# Side-chain chemistry at a nanobody interface with a HEPN-domain protein

A binder for this site has to reconcile several kinds of chemistry in a small area. Aspartates, arginines and a lysine lie beside a nonpolar patch of leucine, isoleucine and alanine, spread over helices and an adjoining loop. Burying the nonpolar surface is generally favorable, but polar groups buried along with it need new partners to replace the water they lose.

The target is a RiboL-PSP-HEPN domain-containing protein from Acidihalobacter aeolianus, and the binder is a nanobody of 114 residues. Every structure here is computed, and every verdict on binding comes from a prediction of interface quality rather than a measurement.

Target sequence: MAVQGADQLKTFLSGWAALEILIAKAFKRYEQEFLSPFTQIGQESMRERFLARIKDVMKDKYRLSDKFVAVSAVLFRDASREDFQRDYQTFRDLKERRDSISHGDPFEENSLPIQQVDALLRKYCLAYIATQST

Starting nanobody: QVQLVESGGGLVQAGGSLRLSCAASGSIFSNSVTGWYRQAPGKQRELVAAITGSSYTYYADSVKGRFTLSRDNAKNTVYLQMNSLKPEDTAVYYCNVQDPAHYWGQGTQVTVSS

The two are predicted to dock like this:
Amino acid sequence: MAVQGADQLKTFLSGWAALEILIAKAFKRYEQEFLSPFTQIGQESMRERFLARIKDVMKDKYRLSDKFVAVSAVLFRDASREDFQRDYQTFRDLKERRDSISHGDPFEENSLPIQQVDALLRKYCLAYIATQST
Amino acid sequence: QVQLVESGGGLVQAGGSLRLSCAASGSIFSNSVTGWYRQAPGKQRELVAAITGSSYTYYADSVKGRFTLSRDNAKNTVYLQMNSLKPEDTAVYYCNVQDPAHYWGQGTQVTVSS
Repeated sequence: MAVQGADQLKTFLSGWAALEILIAKAFKRYEQEFLSPFTQIGQESMRERFLARIKDVMKDKYRLSDKFVAVSAVLFRDASREDFQRDYQTFRDLKERRDSISHGDPFEENSLPIQQVDALLRKYCLAYIATQST
Repeated sequence: QVQLVESGGGLVQAGGSLRLSCAASGSIFSNSVTGWYRQAPGKQRELVAAITGSSYTYYADSVKGRFTLSRDNAKNTVYLQMNSLKPEDTAVYYCNVQDPAHYWGQGTQVTVSS
């Protein structure tokens, strides 16, 4: 379904914002899974201090693209490298287009990748919801 | 291009069972969200069940406990086991793959008589 008129930019930016929020929320929820090997280390008091230090060191080190990789690894654990690279390339291209618009670069509304952002968002949203239902 | 072929539909009495299959023309399920949608006469198409590439599953409330979705990656096939069927389950059932574009099968009719 094509979007008509002056709303194409709003549709693209809203789709990207939703995808960005979804990836950030999914990453935050799965963060404990990334740390779970460490929850079995040593005595409880030492374990808590160690986990707090790991979280502190890592909290501002993840770029959005790294969060996308981590979330994809959880949602699509068995994906081939090639299949994952297609989704990752799509995500990067969408982000680059959004950044270009934010920098004021010229663009044409008919070239905005609305279908691509919508498709990626819907795929990841449904996959995320499925993890919530178990 | 991905081709999806559904099978296993038919006529069954209420309380009976059917097993739907969706065979894909290639190995696509591990990086996709695959599922079944259904459309009853006069109604909109609705999501019934979905499975992710990591085997997380979703079921609509109307089918929880009666339907089971499974995947066989070696056969490139997704199955929907439908038990305790009710007349309201009567619909055309469509296989769908999101990767991330939507691919649809042609549909298979399920008719549950009272």

Residues are numbered sequentially along each chain, without an antibody numbering scheme. Each mutant is made from, and compared with, the best design so far, called the incumbent. All replacements are in the nanobody.

## CDR2 and the surface around target A130

The first replacement is Y56F, at a CDR2 tyrosine that rests against target V74, A130, T131 and T134. Predicted binding is essentially unchanged, and the starting design remains the incumbent. Phenylalanine keeps these contacts except for T134, which suggests that the tyrosine hydroxyl contributes little.

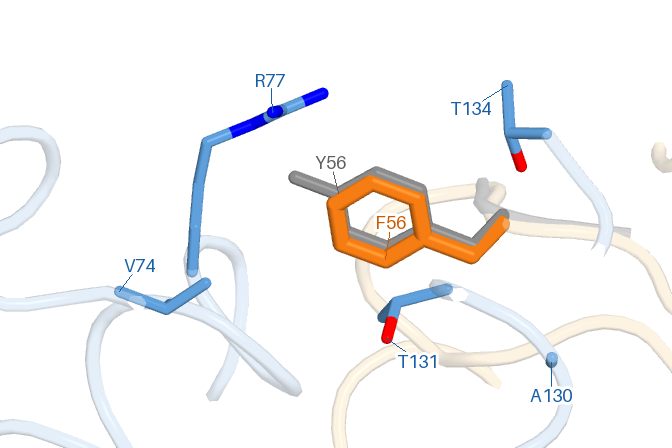
Y56F is shown with target V74, A130, T131 and T134, with the old side chain in gray, the new one in orange and target residues in blue. Throughout, dashed lines are the polar contacts of just the one model drawn; some don't hold up in repeat predictions, and the text doesn't count them.

Y56R exchanges the same ring, lying against the same residues, for a flexible, positively charged chain. This is predicted to boost binding, and the mutant becomes the incumbent. Arginine retains A130, T131 and T134, but leaves V74 and approaches the like charge of target R77, so its own contacts do not explain the gain. A shift in CDR1 may contribute: binder F29 now meets target D83 and R86, and binder S30 moves from D78 to A79.

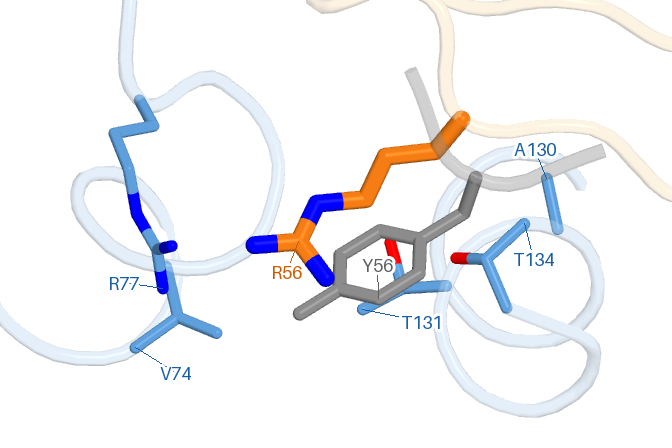
Y56R is shown with target V74, R77, A130, T131 and T134.

## CDR1 and CDR3 around target D83 and K123

In CDR1, S30D replaces a serine that touches target A79 and hydrogen-bonds to the backbone of S80, while both its hydroxyl and its backbone bond to D83. The change is predicted to diminish binding sharply and is discarded. No reliable arrangement of the complex emerges. Aspartate probably suffers because it cannot donate the hydroxyl's hydrogen bonds and brings a negative charge toward D83.

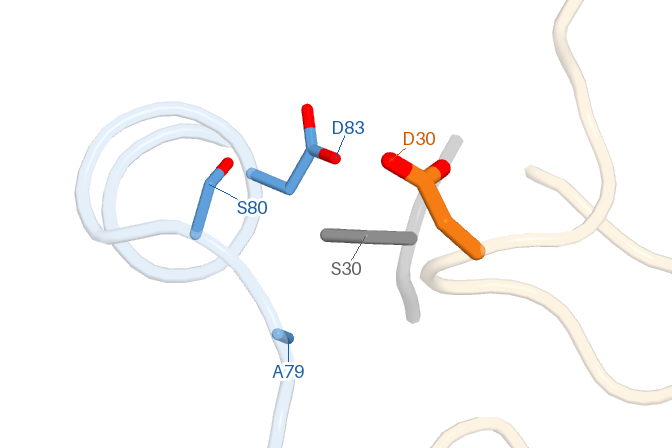
S30D, laid onto the earlier design's pose, is shown with target A79, S80 and D83.

Q98L alters a CDR3 glutamine that lies against target K123. Leucine is predicted to boost binding and is carried forward. It contacts both R122 and K123, and binder V33 regains a contact with K123 that it had at the start. The long hydrocarbon stems of these basic residues plausibly suit a nonpolar neighbor. Meanwhile binder D99 loses both its salt bridge to K123 and its unfavorable proximity to D87, so the benefit may not come from packing alone.

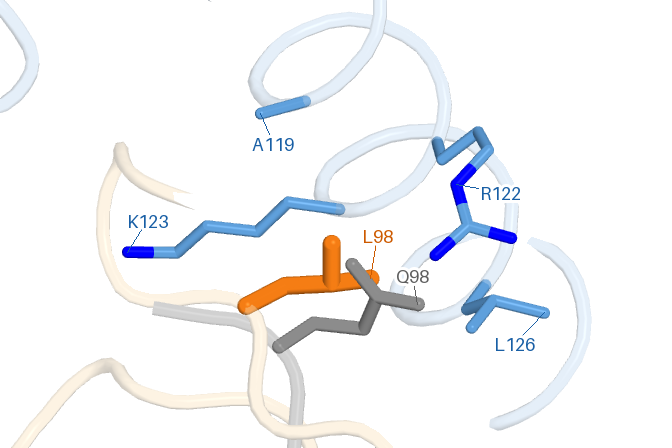
Q98L is shown with target A119, R122, K123 and L126.

N31T changes a CDR1 asparagine nestled among target F76, A79, D83 and K123. Its side chain hydrogen-bonds to D87 and the backbone of D83, and its own backbone bonds to K123. The mutant is predicted to diminish binding greatly, so the incumbent stands. Threonine still bonds to D87 and adds a bond to K123, but it loses the D83 backbone bond and the packing against A79 and K123. A short, branched side chain apparently cannot span the site as the amide does.

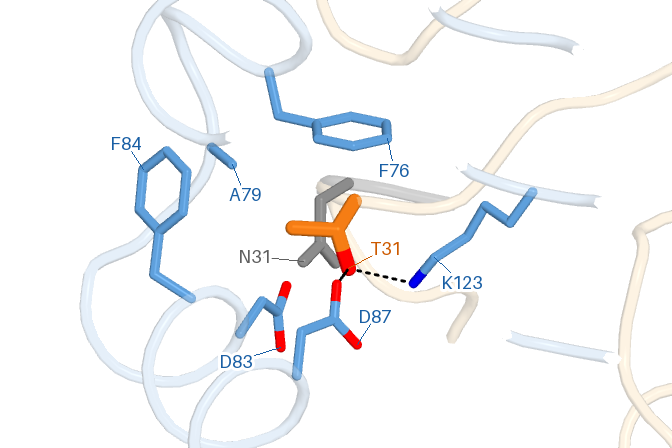
N31T is shown with target F76, A79, D83, D87 and K123.

S30D is next tested in the incumbent carrying L98, where the serine still touches target A79 and bonds to S80 and D83. Once more it is predicted to diminish binding severely and is dropped. The model again fails to settle on a docked position, consistent with the same conflict between carboxylates.

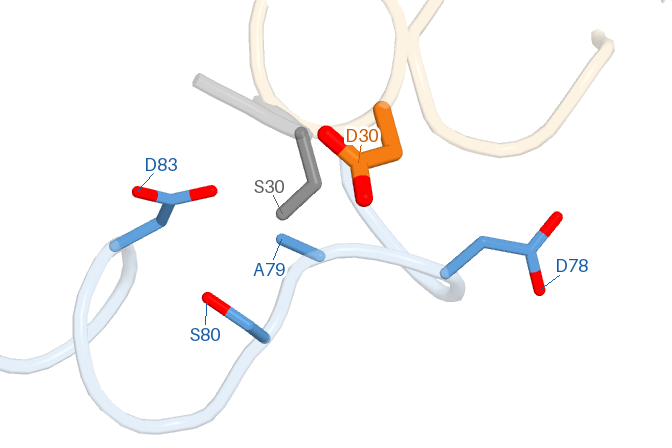
S30D is shown with target D78, A79, S80 and D83.

N31S puts a smaller polar residue in place of the asparagine that links target D83, D87 and K123. Serine is predicted to diminish binding by a wide margin, and N31 stays. The complex is too uncertain for new contacts to be read. Together with the threonine result, this suggests that a hydroxyl is no substitute for the reach and bonding geometry of the amide.

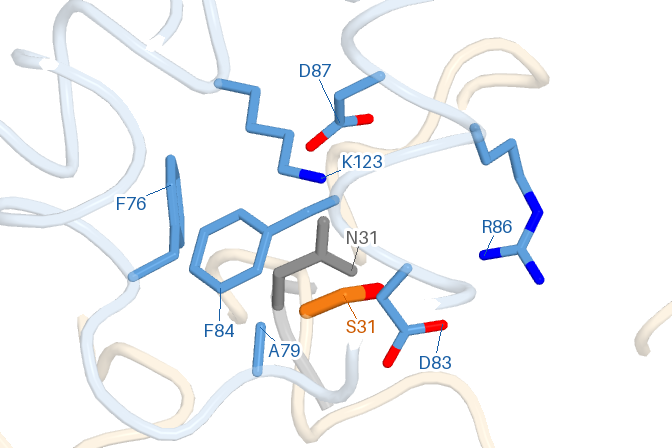
N31S is shown with target F76, A79, D83, D87 and K123.

## The flanks of the interface in CDR1 and CDR2

Y58E replaces a CDR2 tyrosine that covers target I129 and A130. It is predicted to diminish binding heavily and is set aside. No trustworthy binding mode is found. The likely cost is the exchange of a broad ring for a carboxylate, which this nonpolar patch cannot compensate for lost water.

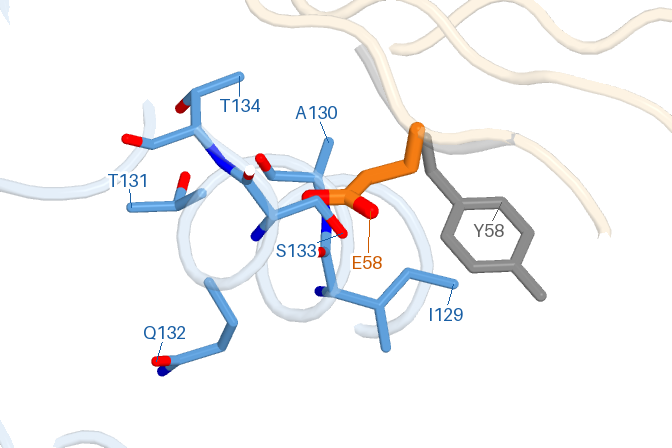
Y58E, laid onto the earlier design's pose, is shown with target I129, A130 and T131.

On the other flank, F29R changes a CDR1 phenylalanine that leans on target D83 and R86. Predicted binding stays about level, leaving the incumbent in place. Arginine touches both residues, but forms no salt bridge with D83 and sits near the positive charge of R86. The ring appears to be dispensable.

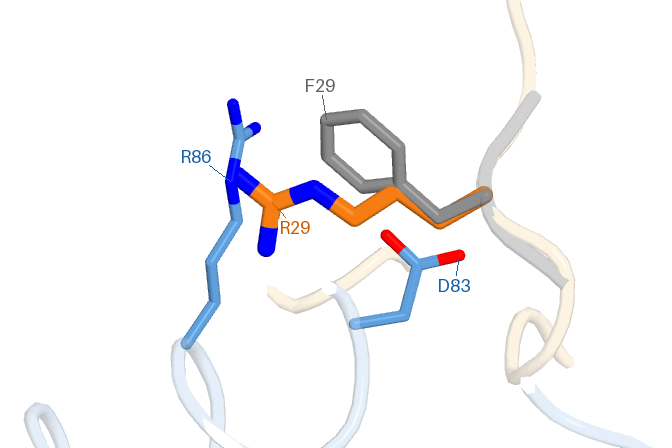
F29R is shown with target D83 and R86.

F29T substitutes a much smaller residue for the same ring beside target D83 and R86. The prediction again shows no appreciable change in binding, and the mutant is not adopted. Threonine touches only D83, while binder R56 gains a hydrogen bond to target T131. Position 29 seems tolerant of both size and charge.

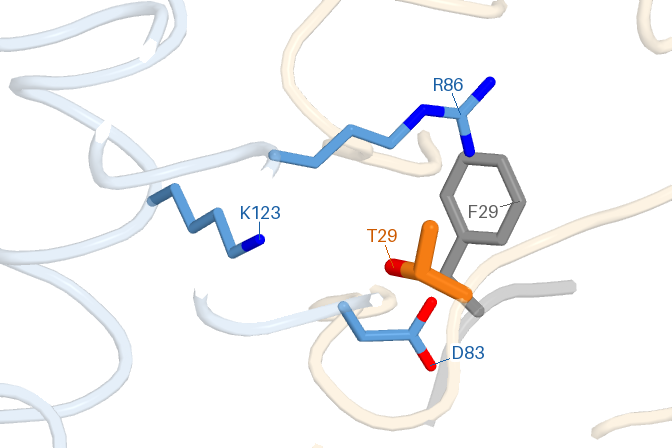
F29T is shown with target D83, R86 and K123.

The next mutant combines S32Y and S54R. Binder S32, in CDR1, only grazes target K123, while S54, in CDR2, hydrogen-bonds to target D78. Together the replacements are predicted to diminish binding drastically, and neither is kept. The model cannot place this nanobody with confidence. Either larger side chain could crowd the interface, and arginine might also be repelled by target R77, but the two effects cannot be separated.

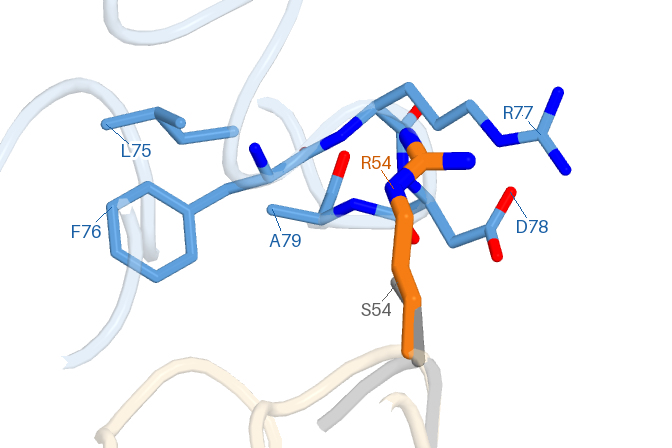
S54R, laid onto the earlier design's pose, is shown with target F76, R77 and D78.

## CDR1 and CDR3 along target D83, R86 and R122

F29S and P100Y are introduced together. Binder F29 lies against target D83 and R86, and P100, in CDR3, makes only glancing contact with residues including R86, D87, T90 and K123. The pair is predicted to boost binding, and both enter the incumbent. S29 touches only D83, Y100 settles against R86, and binder N31 gains a hydrogen bond to K123. An aromatic ring is a good partner for arginine, and Y100 may occupy space that F29 vacates. Neither replacement is tested alone, however, so the credit belongs to the pair.

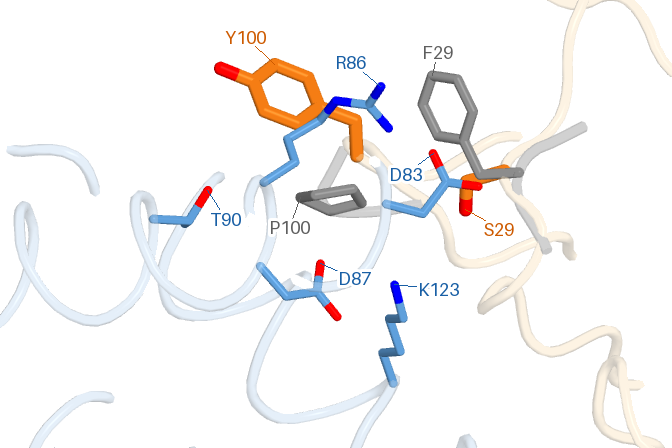
P100Y and F29S are shown with target D83, R86, D87, T90 and K123.

S30Y enlarges the serine that touches target A79 and now bonds to D83 and to both the side chain and backbone of S80. Tyrosine is predicted to diminish binding steeply and is rejected. It contacts D78 and A79, but of the hydrogen bonds only the one from its backbone to D83 survives. Neighboring binder N31 also loses its bond to the D83 backbone and its packing against K123, suggesting that the bulk unseats the loop.

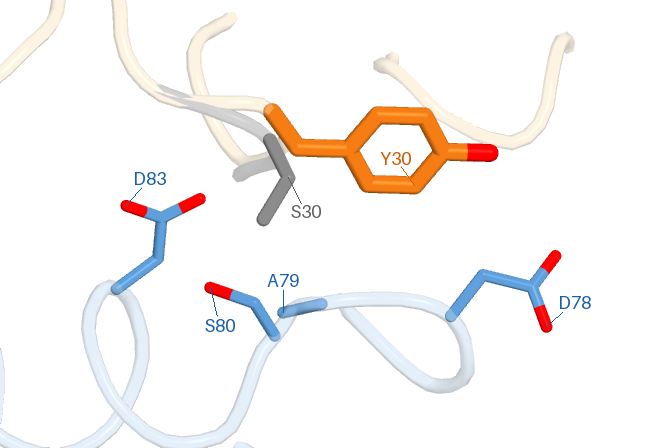
S30Y is shown with target D78, A79, S80 and D83.

S30D is then tried in this newer background, replacing the same hydroxyl bonded to target S80 and D83. It is predicted to diminish binding, though less severely than before, and serine is retained. This time a complex can be examined. D30 keeps the A79 contact and its backbone bond to D83, but loses the side-chain bonds and sits close to the charge of D83. Binder N31 again loses its bond to the D83 backbone. These changes support the inference that this position needs a small, neutral donor.

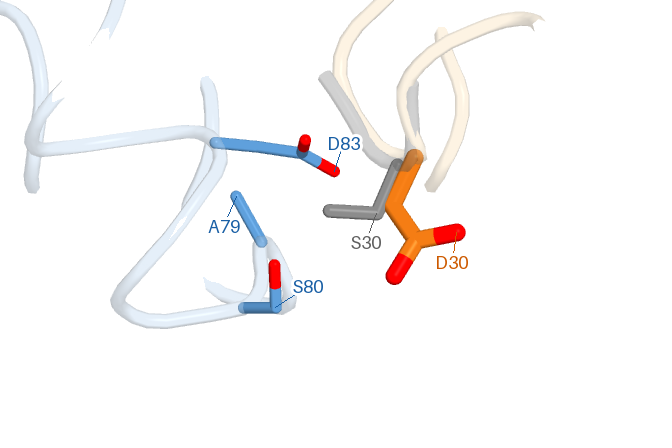
S30D is shown with target A79, S80 and D83.

H102S shortens a CDR3 histidine that hydrogen-bonds to target D118 and rests against A119 and R122. The replacement is predicted to boost binding and is kept. Serine gives up those interactions and hydrogen-bonds to R122, as binder N96 now does too. Removing the ring may let the arginine reach both partners.

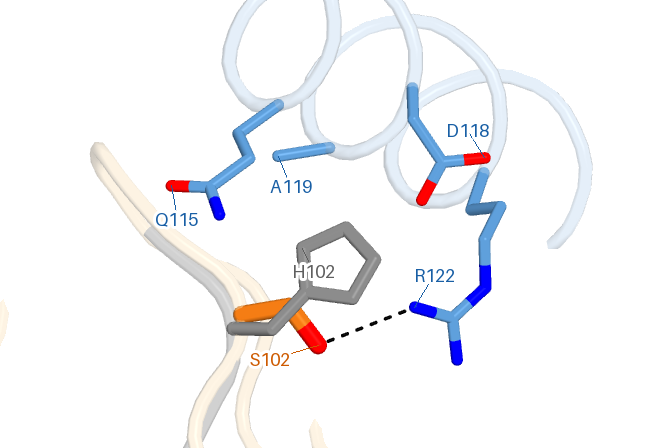
H102S is shown with target D118, A119 and R122.

## The assembled interface

The best design overall carries F29S, Y56R, Q98L, P100Y and H102S. Its modelled interface is confident, and it is predicted to bind far better than the starting nanobody.

Final nanobody: QVQLVESGGGLVQAGGSLRLSCAASGSISSNSVTGWYRQAPGKQRELVAAITGSSRTYYADSVKGRFTLSRDNAKNTVYLQMNSLKPEDTAVYYCNVLDYASYWGQGTQVTVSS

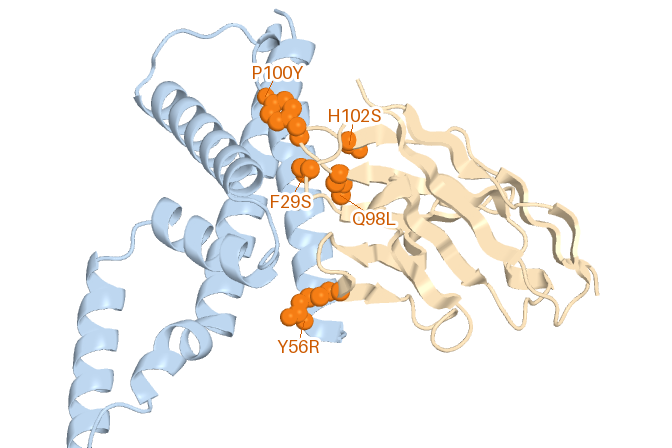
The whole final complex is shown with the target in pale blue, the binder in pale orange and the side chains that differ from the start as orange spheres.

The predictions favor a precise polar anchor in CDR1: serine at binder position 30 for target S80 and D83, and asparagine at 31 for D83, D87 and K123. They also favor nonpolar cover along the helical surface, with tyrosine at 58 over target I129 and A130, and leucine at 98 against R122, K123 and L126. In CDR3, a small hydrogen-bonding residue at 102 suits target R122, and tyrosine at 100 suits R86, at least alongside serine at the otherwise tolerant position 29. Arginine is preferred to the aromatic residues tried at 56, for reasons that remain unclear.

The same predictions argue against an acid or a bulky ring at binder position 30, a short hydroxyl side chain at 31, an acid at 58, and the combination of tyrosine at 32 with arginine at 54.